The starting design is a nanobody set against a bacterial DUF1330 domain-containing protein, where it covers a helical face and the neighbouring strands.

Target sequence: MLLGCLTSIFEVIHISIKTEKNLEETKKVPKGYWINHVEEIIDQEAFNRYVTKVNALIERGEFKMIAIGPVAKTQIGAKDMQFAAVAEFETFEKAMSFKSHPDYIDALNELGADEIMSVKRTSCVVSG

Starting nanobody: EVQLVESGGGLVQAGGSLRLSCVASGITLSSFLMAWYRQPPGNERDWVATIFQTLTFYADSVKGRFTVSRDNAKNTLYLQMNSLEPEDTATYYCWDGGRNIWGQGTLVTVSS

The predicted pose of the binder on its target:
């Protein structure tokens, strides 16, 4: 389990409280994550145009891609997914609202009015 | 027939270099997501490097020594491997995320 790789908010808060009364308090807010699983890409060109716009959002710092690749093993469940991706947002609030961001909607438009004609996937948001 | 074919493997001394190629036939390689994996003898398949559109990602064990790249005109994904170590001995596979297909692999053996 790699949960220990994420910096403990409790640990940062403890450091801020303990010492140096003149130091400015550092507040940490929880990060947010999109957990995405792609079952199938139906329209490769549409998906490529979508990804091109998504990469531009990553490059300007809207979020980070921290894991992406083929699904190595489906542990529980009936569906085999082709690949998965984990996106990290600086705050949970941003992760919760980013699907409505105008630039992400612009990327989604590449998949067409009915996304299921281009890609079958699931996505969920979790707090760090 | 849709196929990925890796090549460029072989026997090389530690400290040497190899360049692996992955050429697609019957399809155009995905421009958004491709990767290299390797399977050391007797072990599971391990991730090596990914190219996601213009972004590249590397396993810690190969960072600084390996470079993934692609040439769209040649429909080819590359893995440049420098400063090879015996631990890099494996069958190397390419993966195309657009169609979720794998190549048959090319064997790299690094000897001291």
């Amino acid at each position: 389990m790699l949960l220990g790789c994420l910096t403990s908010i409790f640990e940062v808060i403890h450091i801020s409280i303990k010492t140096e009364k003149n130091l400015e308090e550092t507040k940490k807010v929880p990060k947010g994550y999109w957990i995405n699983h792609v079952e199938e890409i139906i329209d490769q060109e549409a998906f490529n145009r979508y990804v091109t716009k998504v990469n531009a959002l990553i490059e300007r710092g809207e979020f980070k891609m921290i894991a992406i690749g083929p699904v190595a093993k489906t542990q529980i469940g009936a569906k085999d997914m082709q690949f998965a991706a984990v996106a990290e947002f600086e705050t949970f609030e941003k992760a919760m609202s980013f699907k409505s961001h105008p630039d992400y909607i612009d990327a989604l438009n590449e998949l067409g009015a009915d996304e299921i004609m281009s890609v079958k996937r699931t996505s969920c948001v979790v707090s760090g | 027939e849709v196929q990925l074919v890796e090549s460029g493997g072989g026997l090389v001394q530690a400290g040497g270099s190899l360049r692996l190629s992955c050429v697609a036939s019957g399809i155009t390689l995905s421009s958004f997501l491709m990767a290299w994996y390797r399977q050391p003898p007797g072990n599971e398949r391990d991730w090596v490097a990914t190219i996601f559109q213009t972004l590249t990602f590397y396993a810690d064990s190969v960072k600084g020594r390996f470079t993934v790249s692609r040439d769209n005109a040649k429909n080819t994904l590359y893995l440049q491997m420098n400063s090879l170590e015996p631990e890099d001995t494996a069958t190397y596979y390419c993966w195309d995320g657009g169609r979720n297909i794998w190549g048959q692999g090319t064997l790299v053996t690094v000897s001291s």

Numbering runs sequentially along each chain, not by an antibody scheme. All structures and binding effects here are computed rather than measured, and they may be mistaken.

In CDR1, the binder's Phe32 and Leu33 meet a hydrophobic patch that includes the target's Phe47, Val51, Ile68 and Phe83. CDR2 lies along the helix from target Val51 to Glu59. Binder Trp95 in CDR3 and the framework's Tyr37 and Trp102 gather around target Pro70. Every substitution below is made in the binder, on the running best.

## Variant 1

Does Ser31Gly with Leu55Met disrupt association with the target? Ser31 in CDR1 only grazes target Asn48, while Leu55 in CDR2 rests on target Ile58.

Result: Yes, association is predicted to be disrupted. The variant has no reliable placement on the target. Glycine may loosen its loop, or flexible methionine may sit less well than leucine. The starting design stays.

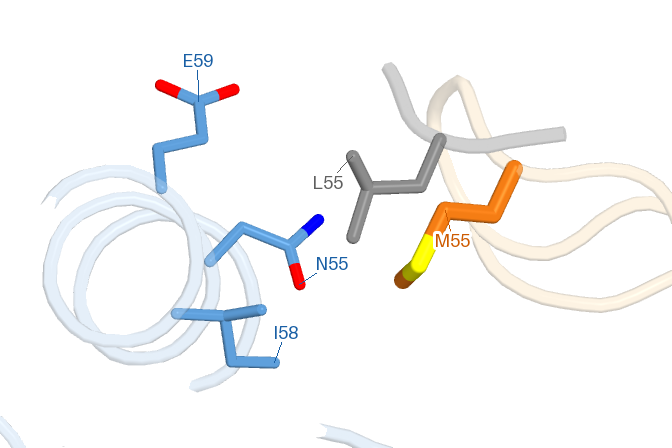
Leu55Met beside target Asn55, Ile58 and Glu59, with the old side chain gray, the new one orange and target residues blue. These views use one predicted model apiece and draw its polar contacts as dashes; some don't hold up in repeat predictions, and the text doesn't count them.

## Variant 2

Which is predicted to bind more strongly, the running best or a variant with Phe32His and Trp95Tyr? Phe32 contacts target Ile41, Phe47, Val51 and Phe83, and Trp95 covers target Gly69, Pro70 and Phe83.

Result: The running best is predicted to bind far more strongly. The variant finds no dependable binding position. Both new rings are smaller and more polar, probably a poor trade on this hydrophobic surface.

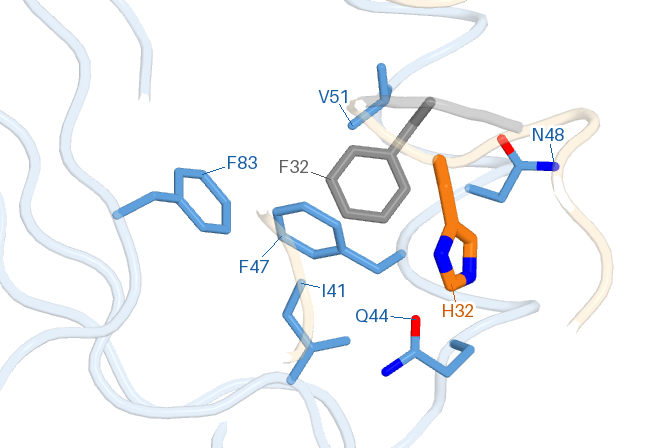
Phe32His, laid onto the earlier pose, near target Ile41, Phe47, Val51 and Phe83.

## Variant 3

How do Ser31Gly and Leu33Gly change binding? Ser31 brushes target Asn48, and Leu33, also in CDR1, lies against target Ile68 and Phe83.

Result: They sharply erode predicted binding, leaving the docking uncertain. Removing leucine's side chain probably leaves a hydrophobic gap, and the glycines may also make the loop too mobile.

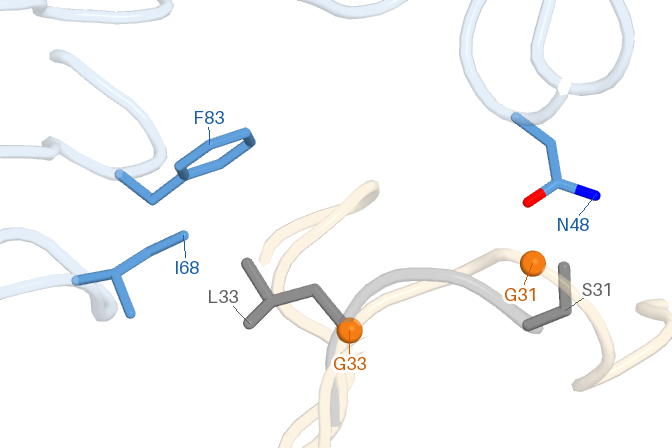
Leu33Gly and Ser31Gly, laid onto the earlier pose, with target Asn48, Ile68 and Phe83.

## Variant 4

Do Gln53Val and Gly98Leu make the association less stable? Gln53 in CDR2 hydrogen-bonds to target Thr52 and leans on it and on target Asn55. Gly98 in CDR3 makes a backbone hydrogen bond to target Gln44.

Result: No, the modelled association becomes far more stable. Val53 sits against target Val51 and Asn55. Leu98 reaches target Ile41, Gln44 and Asn48, and its backbone bonds to target Gln82. Binder Leu29 also settles onto target Gln44, Glu45 and Asn48, although binder Phe52 loses its backbone bond to target Asn55. The added nonpolar packing probably outweighs the lost bonds. Both substitutions are carried forward.

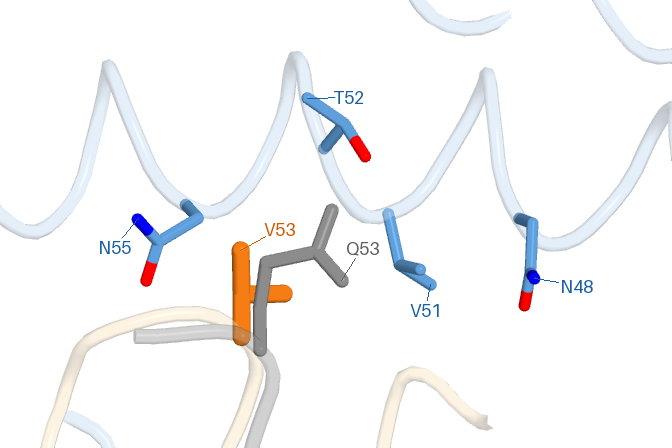
Gln53Val with target Asn48, Val51, Thr52 and Asn55.

## Variant 5

Does Leu33Ile with Gly97Leu disrupt association? Leu33 touches target Ile68 and Phe83, while Gly97 in CDR3 bonds through its backbone to target Gln82.

Result: No, association is predicted to be promoted. Leu97 takes over target Ile68 and Phe83 and adds Phe47, while Ile33 shifts to target Val51. Binder Leu98 also gains target Phe47, as binder Phe32 leaves target Ile41 and Phe47 and binder Leu29 leaves target Asn48. CDR3 may now fill the hydrophobic patch better than CDR1 did. The pair joins the running best.

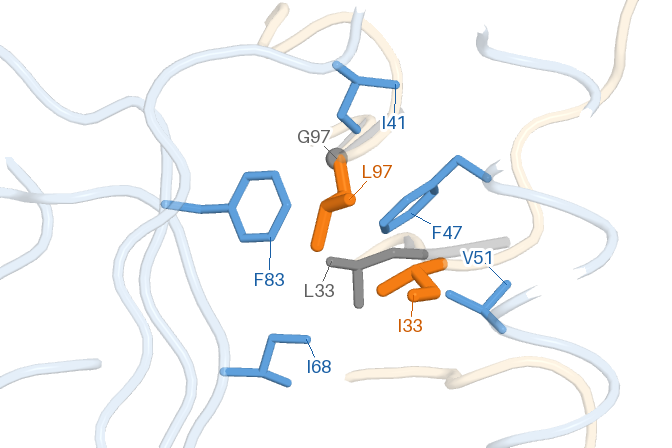
Gly97Leu and Leu33Ile, with the old binder laid onto the new pose, near target Phe47, Val51, Ile68 and Phe83.

## Variant 6

How does Leu55Asn rank against the running best? The binder's Leu55 now lies against target Asn55, Ile58 and Glu59.

Result: The variant appears stronger in the prediction. Binder Asn55 keeps contact with target Ile58 and hydrogen-bonds to target Asn55, involving both side chains and backbones. Binder Phe52 also gains contact with target Val51. An amide can donate and accept hydrogen bonds, which likely suits this partly polar stretch of helix. This becomes the running best.

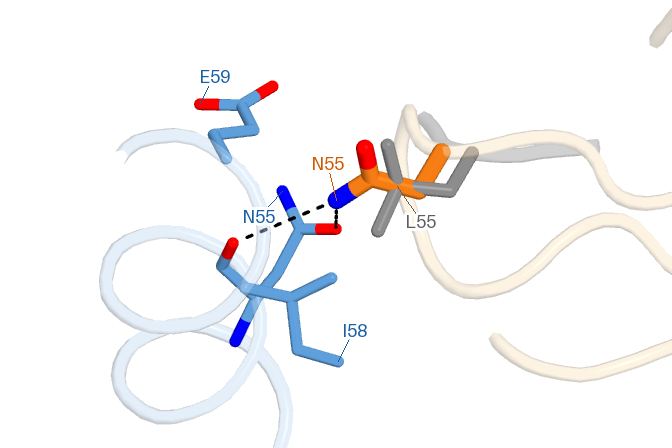
Leu55Asn beside target Asn55, Ile58 and Glu59.

## Variant 7

What do Ser30Arg and Thr54Ile do to binding? The backbone of Ser30 in CDR1 bonds to target Asn48, and Thr54 in CDR2 hydrogen-bonds to target Asn55 and Glu59.

Result: They erode predicted binding. Arg30 keeps the backbone bond, but Ile54 merely touches target Glu59, and binder Asn55 loses its bond to the backbone of target Asn55. The missing threonine hydroxyl is a plausible cause, though arginine may contribute.

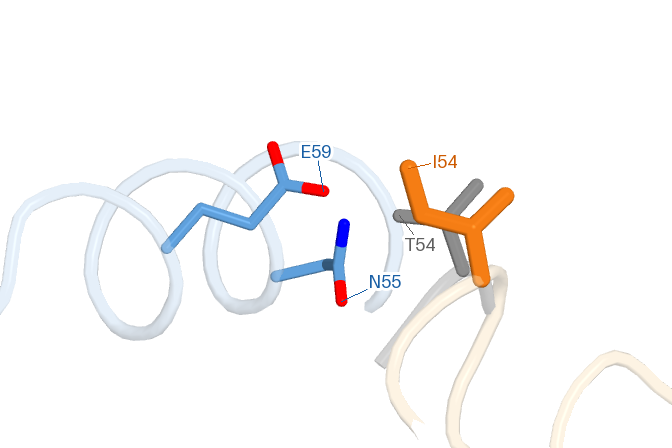
Thr54Ile with target Asn55 and Glu59.

## Variant 8

Do Phe52Leu and Leu97Pro make the association less stable? Phe52 in CDR2 nestles among target Val51, Val54, Asn55, Ile58, Met65 and Ile68. Leu97 contacts target Phe47, Ile68 and Phe83, with a backbone bond to Gln82.

Result: Yes, the computed association becomes far less stable, and no trustworthy complex emerges. Leucine may underfill the ring's site, while proline constrains the loop and lacks a backbone NH. Either could be responsible.

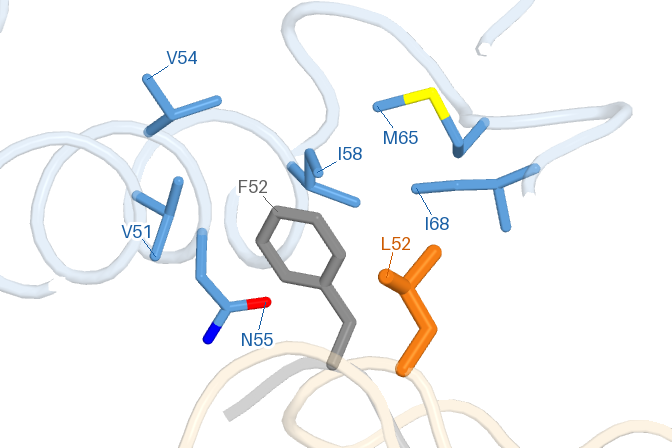
Phe52Leu among target Val51, Val54, Asn55, Ile58, Met65 and Ile68.

## Variant 9

Does Phe32Ser with Arg99Leu disrupt association? Phe32 now rests on target Asn48 and Val51, and Arg99 in CDR3 just skims target Gln44 and Gln82.

Result: Yes, association is predicted to be severely disrupted, with the binder's position unresolved. Serine probably cannot replace the ring's packing, though losing arginine may matter too.

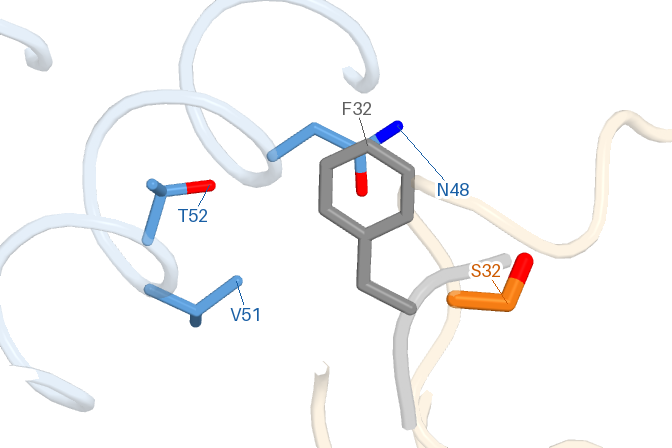
Phe32Ser, laid onto the earlier pose, with target Asn48, Val51 and Thr52.

## Variant 10

Which has the stronger predicted binding, Leu29Phe or the running best? Leu29 in CDR1 lies on target Gln44 and Glu45.

Result: The running best is expected to bind more strongly. Phe29 touches the same residues, and backbone bonds appear from binder Phe32 to target Asn48 and from binder Leu98 to target Gln44. However, binder Asn55 loses its bond to the target backbone. The larger ring may nudge the whole binder, but the contacts do not clearly explain the decline.

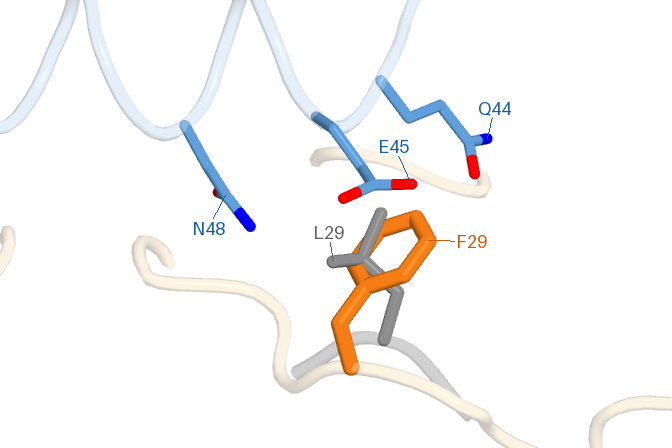
Leu29Phe near target Gln44, Glu45 and Asn48.

## Variant 11

How does Val53Gln, a return to the starting residue, change binding? Val53 sits against target Val51 and Asn55.

Result: It greatly erodes predicted binding, and the variant cannot be placed with confidence. This isolates valine's value in the current design. Glutamine was accommodated at the start, so the interface has probably come to depend on a compact, nonpolar side chain here.

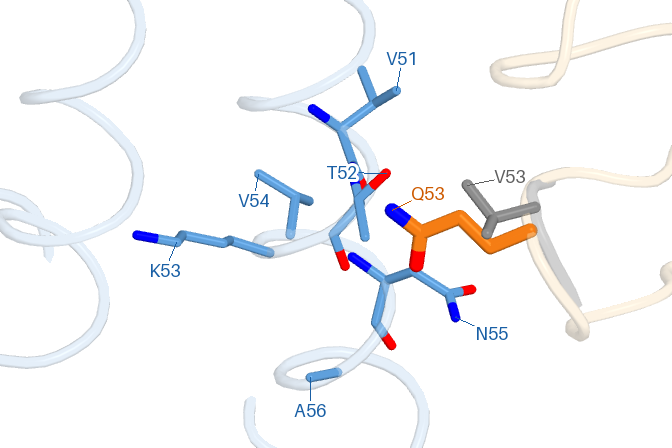
Val53Gln, laid onto the earlier pose, along target Val51 to Ala56.

## Variant 12

Does Phe32Gln make the association less stable? The Phe32 ring contacts target Asn48 and Val51.

Result: Yes, the modelled association becomes less stable. Gln32 reaches the same residues, but binder Asn55 loses its bond to the target backbone, and binder Leu97 its bond to target Gln82. The rigid ring may help hold the neighbouring loops in place.

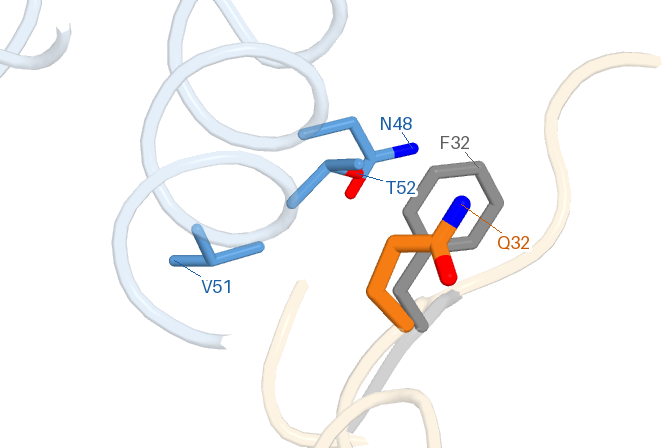
Phe32Gln with target Asn48, Val51 and Thr52.

## Variant 13

Does Leu29Asp with Phe57Trp disrupt association? Leu29 touches target Gln44 and Glu45, and Phe57 in CDR2 leans on target Met65.

Result: Yes, association is predicted to weaken. Trp57 still meets target Met65, but Asp29 trades packing for a negative charge close to target Glu45. Binder Leu98 gains target Asn48, while binder Asn55 again loses its bond to the target backbone. Repulsion is a likely cause, though the tryptophan is not tested alone.

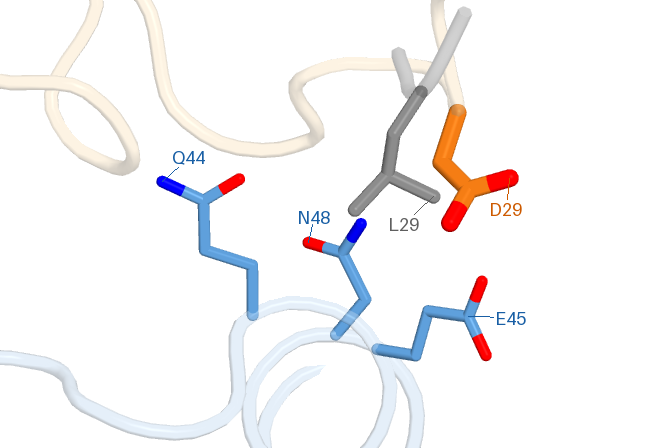
Leu29Asp near target Gln44, Glu45 and Asn48.

## Variant 14

How does Ser30Ile with Leu98Tyr rank against the running best? Ser30 has its backbone bond to target Asn48. Leu98 contacts target Ile41, Gln44 and Phe47, with a backbone bond to Gln82.

Result: The running best is predicted to bind much more strongly. Ile30 keeps its bond. Tyr98 retains the packing and adds a hydrogen bond to target Asn48, and binder Arg99 bonds to target Gln44. Yet position 98 loses its bond to target Gln82, binder Leu97 leaves target Phe47, and binder Asn55 lets go of the target backbone. Tyrosine's bulk may displace CDR3, although Ile30 could share the blame.

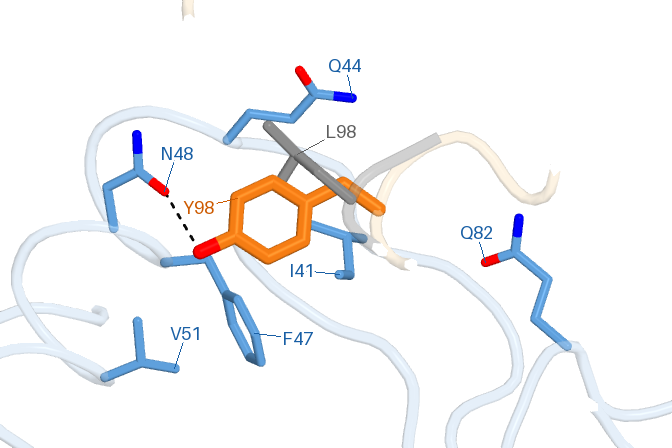
Leu98Tyr among target Ile41, Gln44, Phe47, Asn48 and Gln82.

## Variant 15

What do Phe32Tyr and Arg99Tyr do to binding? Phe32 lies on target Asn48 and Val51, while Arg99 has only glancing contact with target Gln44 and Gln82.

Result: They erode predicted binding substantially. Tyr32 keeps the same partners, and Tyr99 makes no lasting contact with the target. Binder Leu97 loses its bond to target Gln82, and binder Leu98 leaves target Phe47. Either substitution may unsettle CDR3.

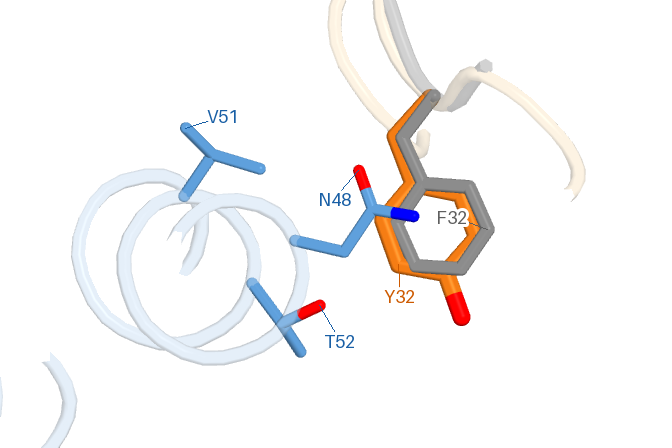
Phe32Tyr with target Asn48, Val51 and Thr52.

## Variant 16

Do Thr54Asn and Asn55Leu make the association less stable? Binder Thr54 hydrogen-bonds to target Asn55 and Glu59. Binder Asn55 bonds to target Asn55 and touches Ile58.

Result: Yes, the computed association becomes far less stable, with no convincing docked arrangement. Leucine gives up the amide's bonds, and asparagine at 54 may not reproduce threonine's geometry, so CDR2's polar network probably unravels.

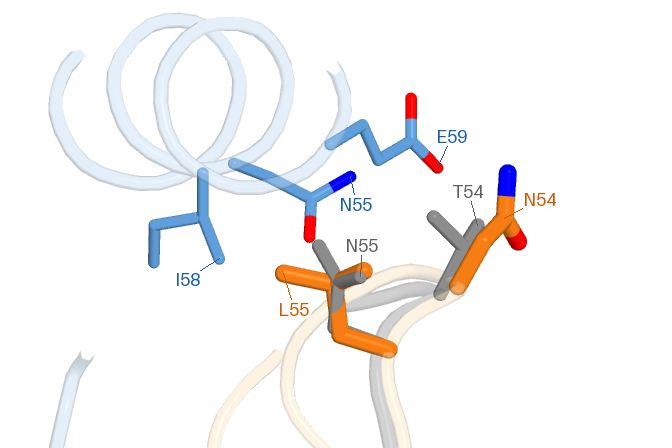
Asn55Leu and Thr54Asn, laid onto the earlier pose, with target Asn55, Ile58 and Glu59.

## What the target favors

The overall best is variant 6, which carries Leu33Ile, Gln53Val, Leu55Asn, Gly97Leu and Gly98Leu. It is predicted to bind far better than the starting design, with a confidently modelled interface.

Final nanobody: EVQLVESGGGLVQAGGSLRLSCVASGITLSSFIMAWYRQPPGNERDWVATIFVTNTFYADSVKGRFTVSRDNAKNTLYLQMNSLEPEDTATYYCWDLLRNIWGQGTLVTVSS

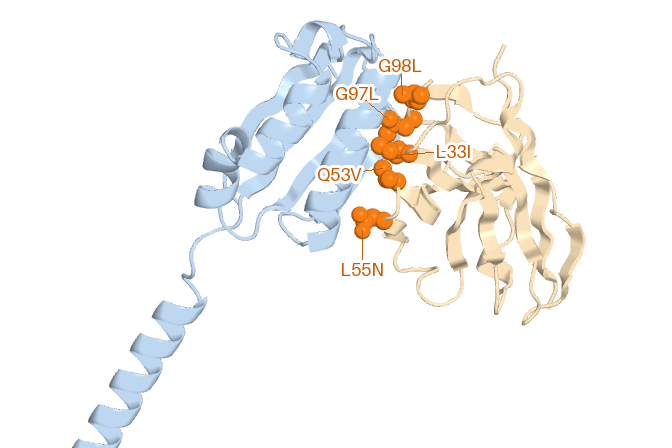
The whole final complex, with the target pale blue, the binder pale orange and side chains that differ from the start as orange spheres.

The predictions favor a hydrophobic centre. Leucines at binder positions 97 and 98 cover target Ile41, Phe47, Ile68 and Phe83, with backbone bonds to Gln82. Binder Phe32, Ile33 and compact Val53 surround target Val51, binder Phe52 spans helix and strand, and binder Trp95 lies over target Pro70. Toward target Asn55 and Glu59, the preference turns to short hydrogen-bonding side chains, the binder's Thr54 and Asn55.

The predictions disfavor glutamine at binder position 32 or 53 and phenylalanine in place of Leu29. Paired substitutions suggest, less firmly, avoiding a negative charge beside target Glu45, a bulky ring at binder position 98, smaller residues in the hydrophobic centre, and nonpolar side chains at binder positions 54 and 55.